# Fitting a nanobody to the strands and loops of NifT

How does a binder grip a surface that is part greasy and part charged? The site on NifT, a nitrogen fixation protein from Bacillaceae, mixes aromatic rings with acidic and basic side chains. Covering a ring can pay well, but covering a charge is costly unless the binder replaces the water it displaces with a suitable partner.

The target sequence is: MLYMKVTRNFDVKTEKQTFEFIKGKLYPIETMVEDTITVVVDDPTGYWGGRIRLSMTNEADFIIVAHPQAQV

The starting nanobody is: QVQLQESGGGLVQAGGSLRLSCAAAGRISSFNDVGWFRQAPGKEREFVGTMDMLTGITYYADSVKGRFIISRDNAKNTVYLQMNSLKPEDTAVYYCAALKVPRYTNEQETYWGQGTQVTVSS

Computed backbone of the complex, before any changes:
Amino acid sequence: MLYMKVTRNFDVKTEKQTFEFIKGKLYPIETMVEDTITVVVDDPTGYWGGRIRLSMTNEADFIIVAHPQAQV
Amino acid sequence: QVQLQESGGGLVQAGGSLRLSCAAAGRISSFNDVGWFRQAPGKEREFVGTMDMLTGITYYADSVKGRFIISRDNAKNTVYLQMNSLKPEDTAVYYCAALKVPRYTNEQETYWGQGTQVTVSS
Repeated sequence: MLYMKVTRNFDVKTEKQTFEFIKGKLYPIETMVEDTITVVVDDPTGYWGGRIRLSMTNEADFIIVAHPQAQV
Repeated sequence: QVQLQESGGGLVQAGGSLRLSCAAAGRISSFNDVGWFRQAPGKEREFVGTMDMLTGITYYADSVKGRFIISRDNAKNTVYLQMNSLKPEDTAVYYCAALKVPRYTNEQETYWGQGTQVTVSS
């Protein structure tokens, strides 16, 4: 299973809310196709079922890992 | 610029079925995701389900899983929500939404339809 590991805090702004992604945390990747990934956050009934799509062309703030590493 | 139009809402008895349609003025396949949301009176809009427009993979809220099915017809530029085994609790205005993730930004672009009323009587 692939994970997004956050290397620098960043936010994703939506119409109604801002999602914060925290340095050192791992977020499961549900899909990775072309130049986007979809990660799972702890809000399954809110924004798009807790799925946040991110552009991989803006990956200064995260890396993709195949095995979870020790948590920070 | 982008216009989404829902149709197919109406009044239905509990246990019945309806199919909602979402049509786009532009190419609906150009969005990353197309999904359905609903809002009952006095409540916040809640997620119903979504389709990844590249892979066709779908995700549903637990409250509708097994009863609602999202599909698409690329030739008609339309995404559908098939609602089966309807309950009075499914009564709401249903919205189609489309998501575009622009290259080189962290901002999510969401486009909403005007909504279609679904009323399920007991």

Residues are numbered sequentially along each chain, without an antibody numbering scheme. Every structure and outcome here is a prediction, and none rests on a binding measurement. Each design adds substitutions to the template, the best sequence so far, and is compared with it.

At the outset, the binder's Asp33, Phe37, Phe47, Thr50, Ala97 and Leu99 surround the target's Trp48. The binder's Asp33 and Asp52 form salt bridges with the target's Arg53.

## CDR3 and the tip of CDR2

The first design combines L99M and N106L in CDR3. The binder's Leu99 rests against the target's Trp48, while Asn106 skims the target's Phe10 to Lys13 and Asn58. By the model, this design is less likely to bind. It has no reliable placement on the target, so its contacts cannot tell us which substitution is responsible.

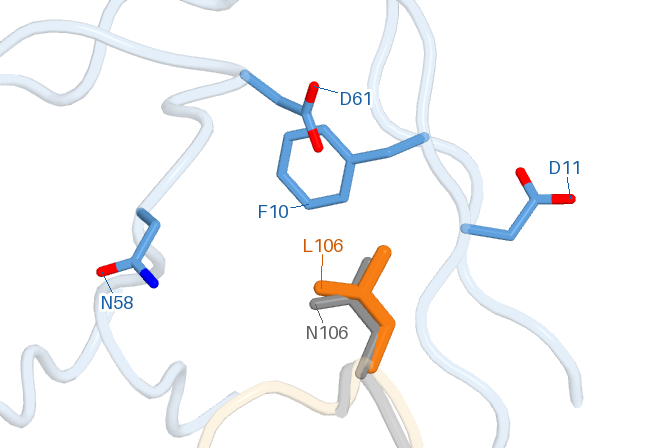
N106L near the target's Phe10, Asp11, Asn58 and Asp61, with the old side chain gray, the new one orange and target residues blue. Each close-up shows one of several predicted models, with close polar atoms joined by dashes; the text goes by what most predictions agree on, which may be fewer bonds.

Next come L54G, R103K and T105P. The binder's Leu54 lies against the target's Val33 and Glu34, Arg103 pairs with the target's Asp35, and Thr105 grazes its Ser55 and Asn58. The modelled likelihood of binding is about the same, so the template stays. Gly54 and Pro105 contribute little contact, and Lys103 trades the salt bridge for a backbone hydrogen bond to the target's Thr57. The binder's Glu44 gains a salt bridge to the target's Lys16, while its Trp112 loses a hydrogen bond to the target's Glu15. These changes may cancel.

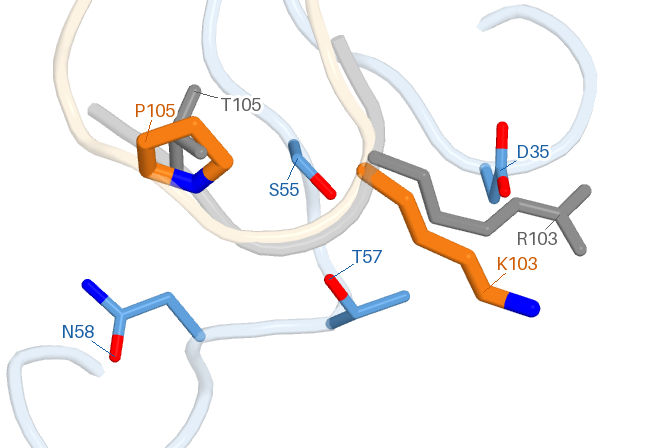
R103K and T105P beside the target's Asp35, Ser55, Thr57 and Asn58.

L99H with N106L again replaces the leucine on the target's Trp48 and the lightly engaged asparagine. The model finds this design far less likely to bind and cannot place it with confidence. Only position 99 differs from the first design, so histidine fares worse there than methionine, perhaps because a polar ring is a poorer partner for the indole.

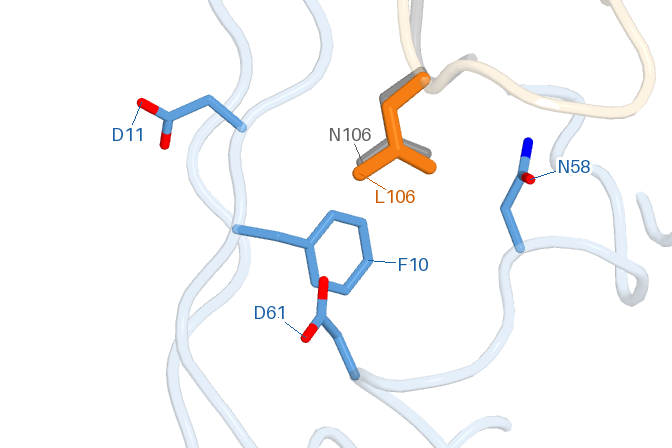
N106L with the target's Phe10, Asp11, Asn58 and Asp61.

Another design pairs L54G with A98L, removing the leucine beside the target's Val33 and Glu34 and enlarging an alanine at the fringe of its Trp48. It is more likely to bind, by the model, and becomes the template. Neither new residue makes much contact. The binder's Asp52 and Ile57 now meet the target's Thr31, although Gln108 loses its backbone hydrogen bond to the target's Lys13. CDR2 may be settling differently, but the contacts do not clearly explain the gain.

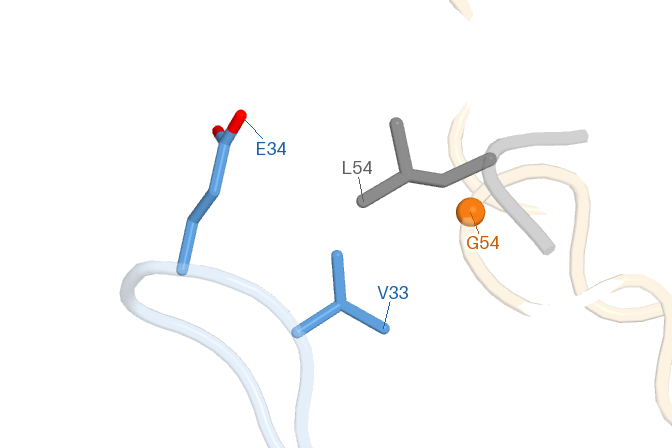
L54G next to the target's Val33 and Glu34.

## Around the target's Arg53 and Trp48

N32H, N106R and Q108E arrive together. The binder's Asn32 leans on the target's Arg53, and Asn106 brushes its Val12 and Ser55. Gln108 touches the target's Val12 and hydrogen-bonds to its Tyr47 and the backbone of its Arg53. Binding is far less likely in the model, and no dependable pose emerges. One suspect is Glu108, since a carboxylate cannot donate hydrogen bonds as the glutamine amide does.

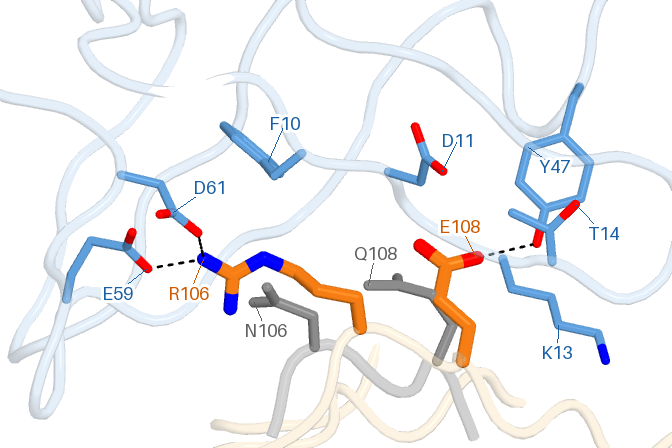
Q108E and N106R among the target's Phe10, Asp11, Lys13, Tyr47, Glu59 and Asp61.

The following design carries L98A, T105S and Q108E. The binder's Leu98 and Thr105 only graze the target's Trp48 and Ser55, respectively, while Gln108 makes the hydrogen bonds just described. This one is far less likely to bind, according to the model. Ala98 and Ser105 remain peripheral, but Glu108 loses those bonds and the Val12 contact. That strengthens the case for the amide, though the return to Ala98 may also cost something.

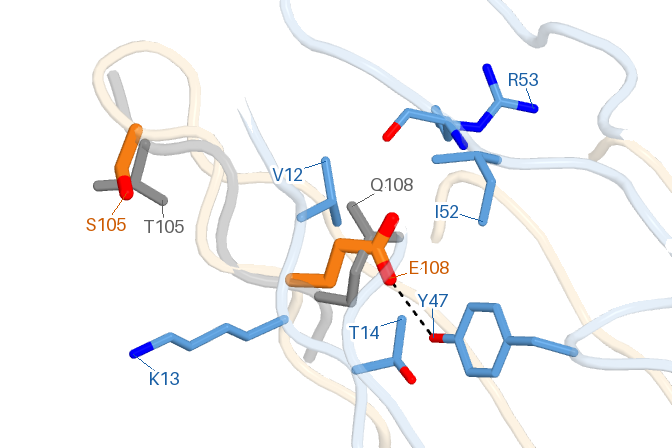
Q108E and T105S with the target's Val12, Thr14, Tyr47, Ile52 and Arg53.

In CDR1, D33P and V34M replace an aspartate that touches the target's Trp48 and pairs with its Arg53, and a valine at the edge of Trp48. The model rates the design far less likely to bind and leaves its position uncertain. Proline removes the charge and restricts the backbone, and either effect could disturb this central contact, as could the longer methionine.

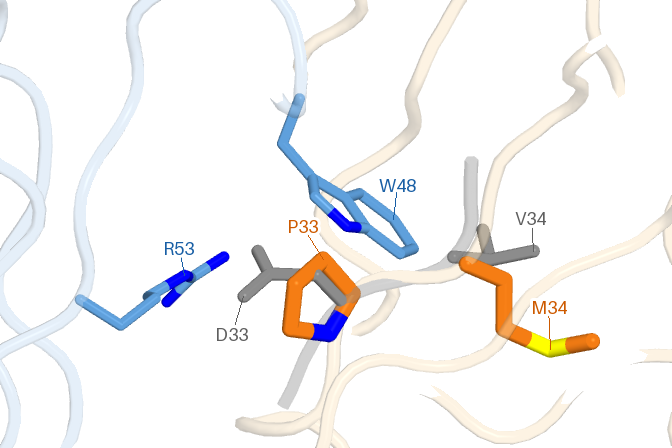
D33P and V34M near the target's Trp48 and Arg53.

D52K and L99Y also touch both landmarks. The binder's Asp52 hydrogen-bonds to the target's Thr31 and pairs with its Arg53, and Leu99 sits on its Trp48. Predicted binding becomes far less likely, with no trustworthy pose. Lysine would put a positive charge beside the arginine, and tyrosine may be too bulky for the leucine's place.

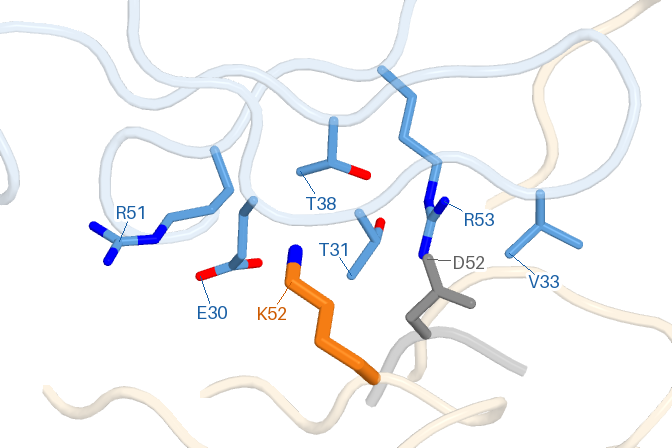
D52K amid the target's Glu30, Thr31, Val33, Arg51 and Arg53.

Now consider I57R with R103P. The binder's Ile57 contacts the target's Thr31. Arg103 pairs with the target's Asp35 and makes backbone hydrogen bonds to its Ser55 and Thr57. By the model, the design is about as likely to bind as the template, which is kept. Arg57 gains a salt bridge to the target's Glu30. Pro103 gives up the arginine's bonds, but the binder's Tyr104 picks up a backbone hydrogen bond to the target's Thr57, so gains plausibly offset losses.

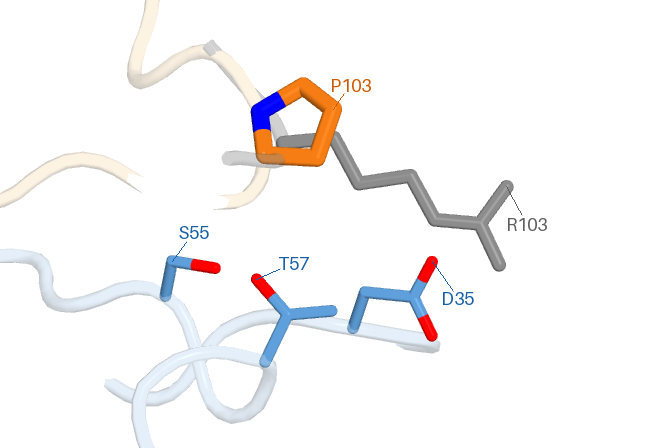
R103P beside the target's Asp35, Ser55 and Thr57.

N32Y, D52W and V101W put aromatic rings at binder positions that all contact the target's Arg53, with Asp52 also bonding to its Thr31. The result is far less likely to bind in the model, which finds no convincing arrangement. Aromatic rings can stack well with arginine, but here they probably crowd it while removing an acidic partner.

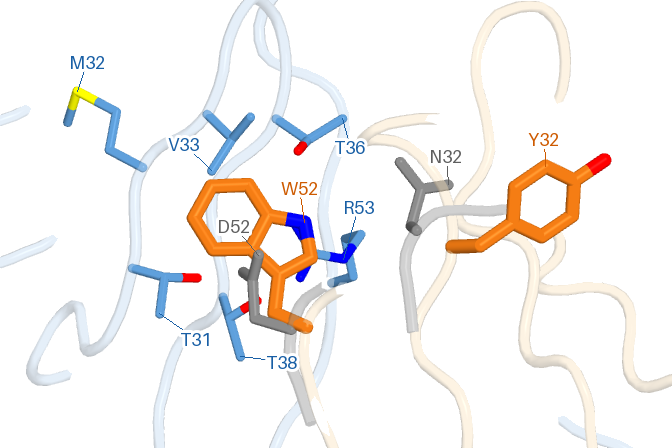
D52W and N32Y, laid onto the template's pose, near the target's Thr31, Val33, Thr36 and Arg53.

With A97Y and R103A, the binder replaces an alanine that fits against the target's Trp48 and the arginine bonded to its Asp35, Ser55 and Thr57. The model judges binding less likely. Ala103 loses those bonds, and Tyr97, despite its size, hardly reaches Trp48. The binder's Asp33 and Thr50 also lose contact with that ring, which suggests that tyrosine pries the pocket open.

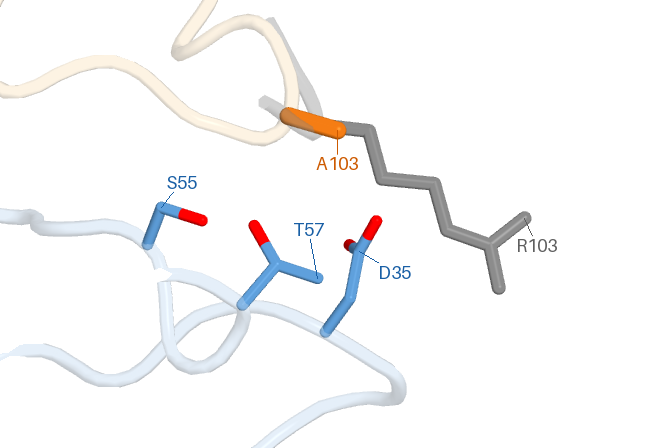
R103A with the target's Asp35, Ser55 and Thr57.

The next combination is N32F, T50D and R103Y. The binder's Asn32 contacts the target's Arg53, Thr50 lines the pocket for its Trp48, and Arg103 reaches its Asp35, Ser55 and Thr57. This design is far less likely to bind, by the model, and has no settled pose. Burying an aspartate against the tryptophan is a plausible cause, although the new rings could contribute.

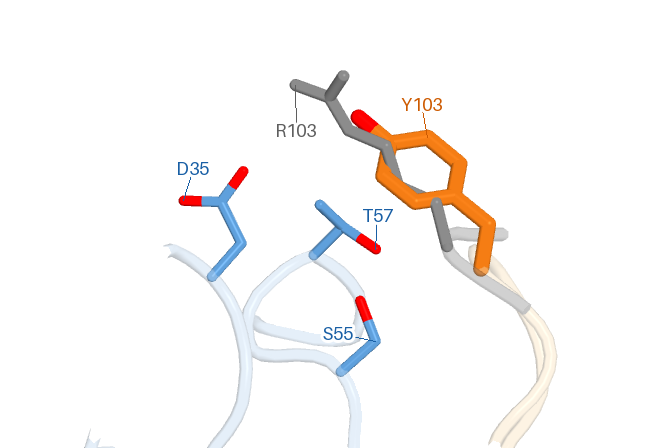
R103Y near the target's Asp35, Ser55 and Thr57.

G54D, L99P and R103K change a glycine just within reach of the target's Val33, the leucine on its Trp48, and the arginine paired with its Asp35. In the model, binding is far less likely and the placement unreliable. Lys103 appeared earlier without an overall penalty, so suspicion falls more on the others, especially Pro99, which could both bend CDR3 and uncover the tryptophan.

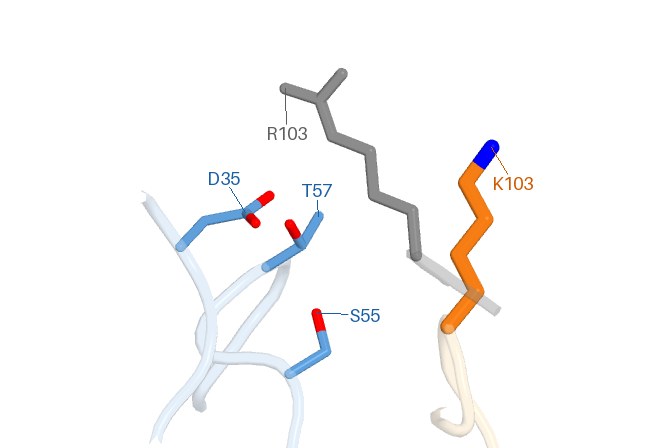
R103K alongside the target's Asp35, Ser55 and Thr57.

## The edge from the target's Ser55 to Asp61

R103P returns, this time with N106R. The binder's Arg103 bonds to the target's Asp35, Ser55 and Thr57, whereas Asn106 only skims its Val12 and Ser55. The pair makes binding more likely, by the model, and is carried forward. Pro103 makes little contact, but Arg106 lies against the target's Phe10 and Val12, hydrogen-bonds to the backbone of its Ser55 and Asn58, and pairs with its Asp61. A long side chain with a positive tip seems suited to reaching across nonpolar residues to an acid. Its earlier poor showing may therefore reflect the accompanying Glu108.

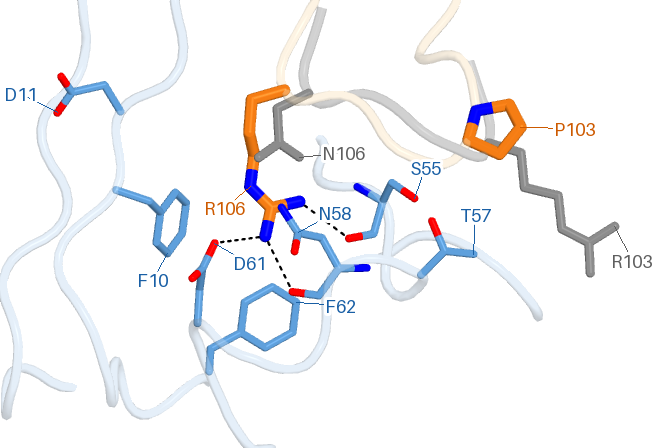
N106R and R103P with the target's Phe10, Ser55, Thr57, Asn58 and Asp61.

Y104H, R106N and T110L follow. The binder's Tyr104 touches the target's Thr57 and makes backbone hydrogen bonds to it and Ser55. Arg106 has the contacts just described, and Thr110 grazes the target's Glu15, Tyr47 and Trp48. The model considers this design less likely to bind. His104 keeps the backbone bonds and Leu110 gains contact with both target rings, but Asn106 holds only a hydrogen bond to the target's Asn58. Losing the arginine's reach and charge probably outweighs the additions.

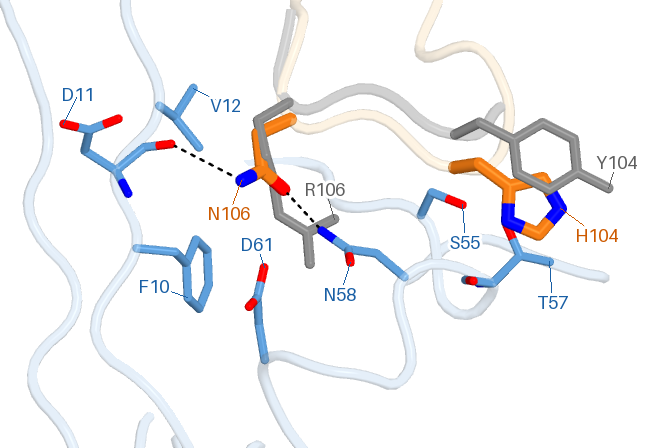
R106N and Y104H near the target's Phe10, Ser55, Thr57, Asn58 and Asp61.

N32H, T55V and Y104G span all three CDRs. The binder's Asn32 contacts the target's Arg53, Thr55 lightly touches its Thr31 and Val33, and Tyr104 bonds to its Ser55 and Thr57. This design is more likely to bind, by the model, and becomes the template. His32 adds contact with the target's Thr36, and Val55 fits more closely against Thr31 and Val33. Gly104 keeps the backbone bond to the target's Ser55 but lets go of Thr57, and Arg106 loses its own bond to Ser55. Better packing may explain the gain, though no substitution is tested alone.

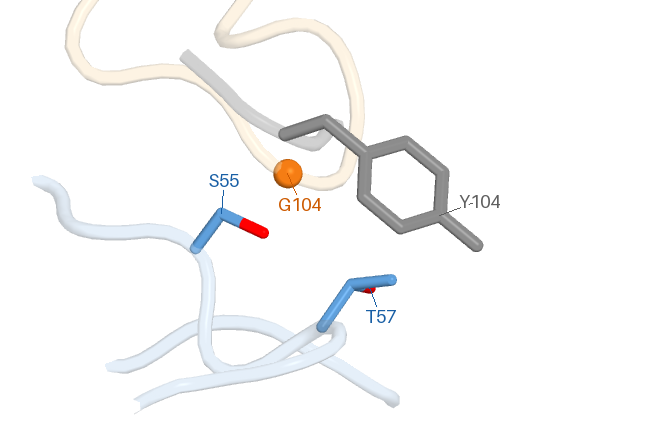
Y104G beside the target's Ser55 and Thr57.

V55K and R106K introduce lysines. The binder's Val55 rests on the target's Thr31 and Val33, and Arg106, in this template, touches its Phe10 and pairs with its Glu59 and Asp61. The design is about equally likely to bind in the model, so the template stands. Lys55 keeps the Val33 contact and hydrogen-bonds to the backbone of the target's Met32. Lys106 preserves the arginine's contacts, suggesting that length and positive charge are what count there.

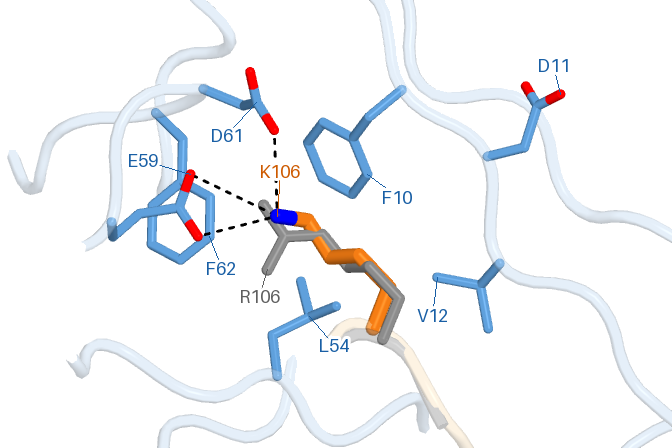
R106K among the target's Phe10, Val12, Glu59 and Asp61.

## What the NifT site asks for

The best design overall carries N32H, L54G, T55V, A98L, R103P, Y104G and N106R. By the model, it is far more likely to bind than the starting nanobody, and its interface is predicted with confidence.

Its sequence is: QVQLQESGGGLVQAGGSLRLSCAAAGRISSFHDVGWFRQAPGKEREFVGTMDMGVGITYYADSVKGRFIISRDNAKNTVYLQMNSLKPEDTAVYYCALLKVPPGTREQETYWGQGTQVTVSS

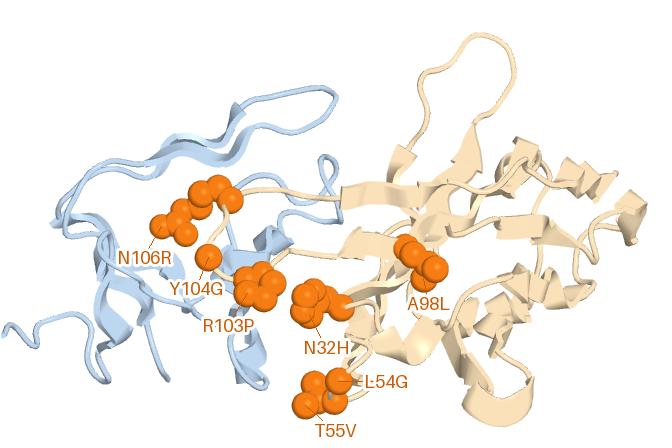
The final complex, with the target pale blue, the binder pale orange and side chains that differ from the start as orange spheres.

The predictions favor preserving the pocket around the target's Trp48, including the binder's Phe37 and Phe47, a small Ala97, an uncharged Thr50 and an aliphatic Leu99. For the target's Arg53, they favor acidic partners at binder positions 33 and 52, flanked by the modestly sized His32 and Val101. They also favor the hydrogen-bonding amide of binder Gln108, and arginine or lysine at 106 to reach past the target's Phe10 to its Glu59 and Asp61. Binder positions 55, 103 and 104 appear more forgiving.

Because substitutions always come in groups, these single-position preferences remain inferences. The predictions argue against crowding the target's Trp48 or Arg53 with large rings, placing proline at binder position 33 or 99, reversing the charge at 52, and putting an acid at 50 or 108.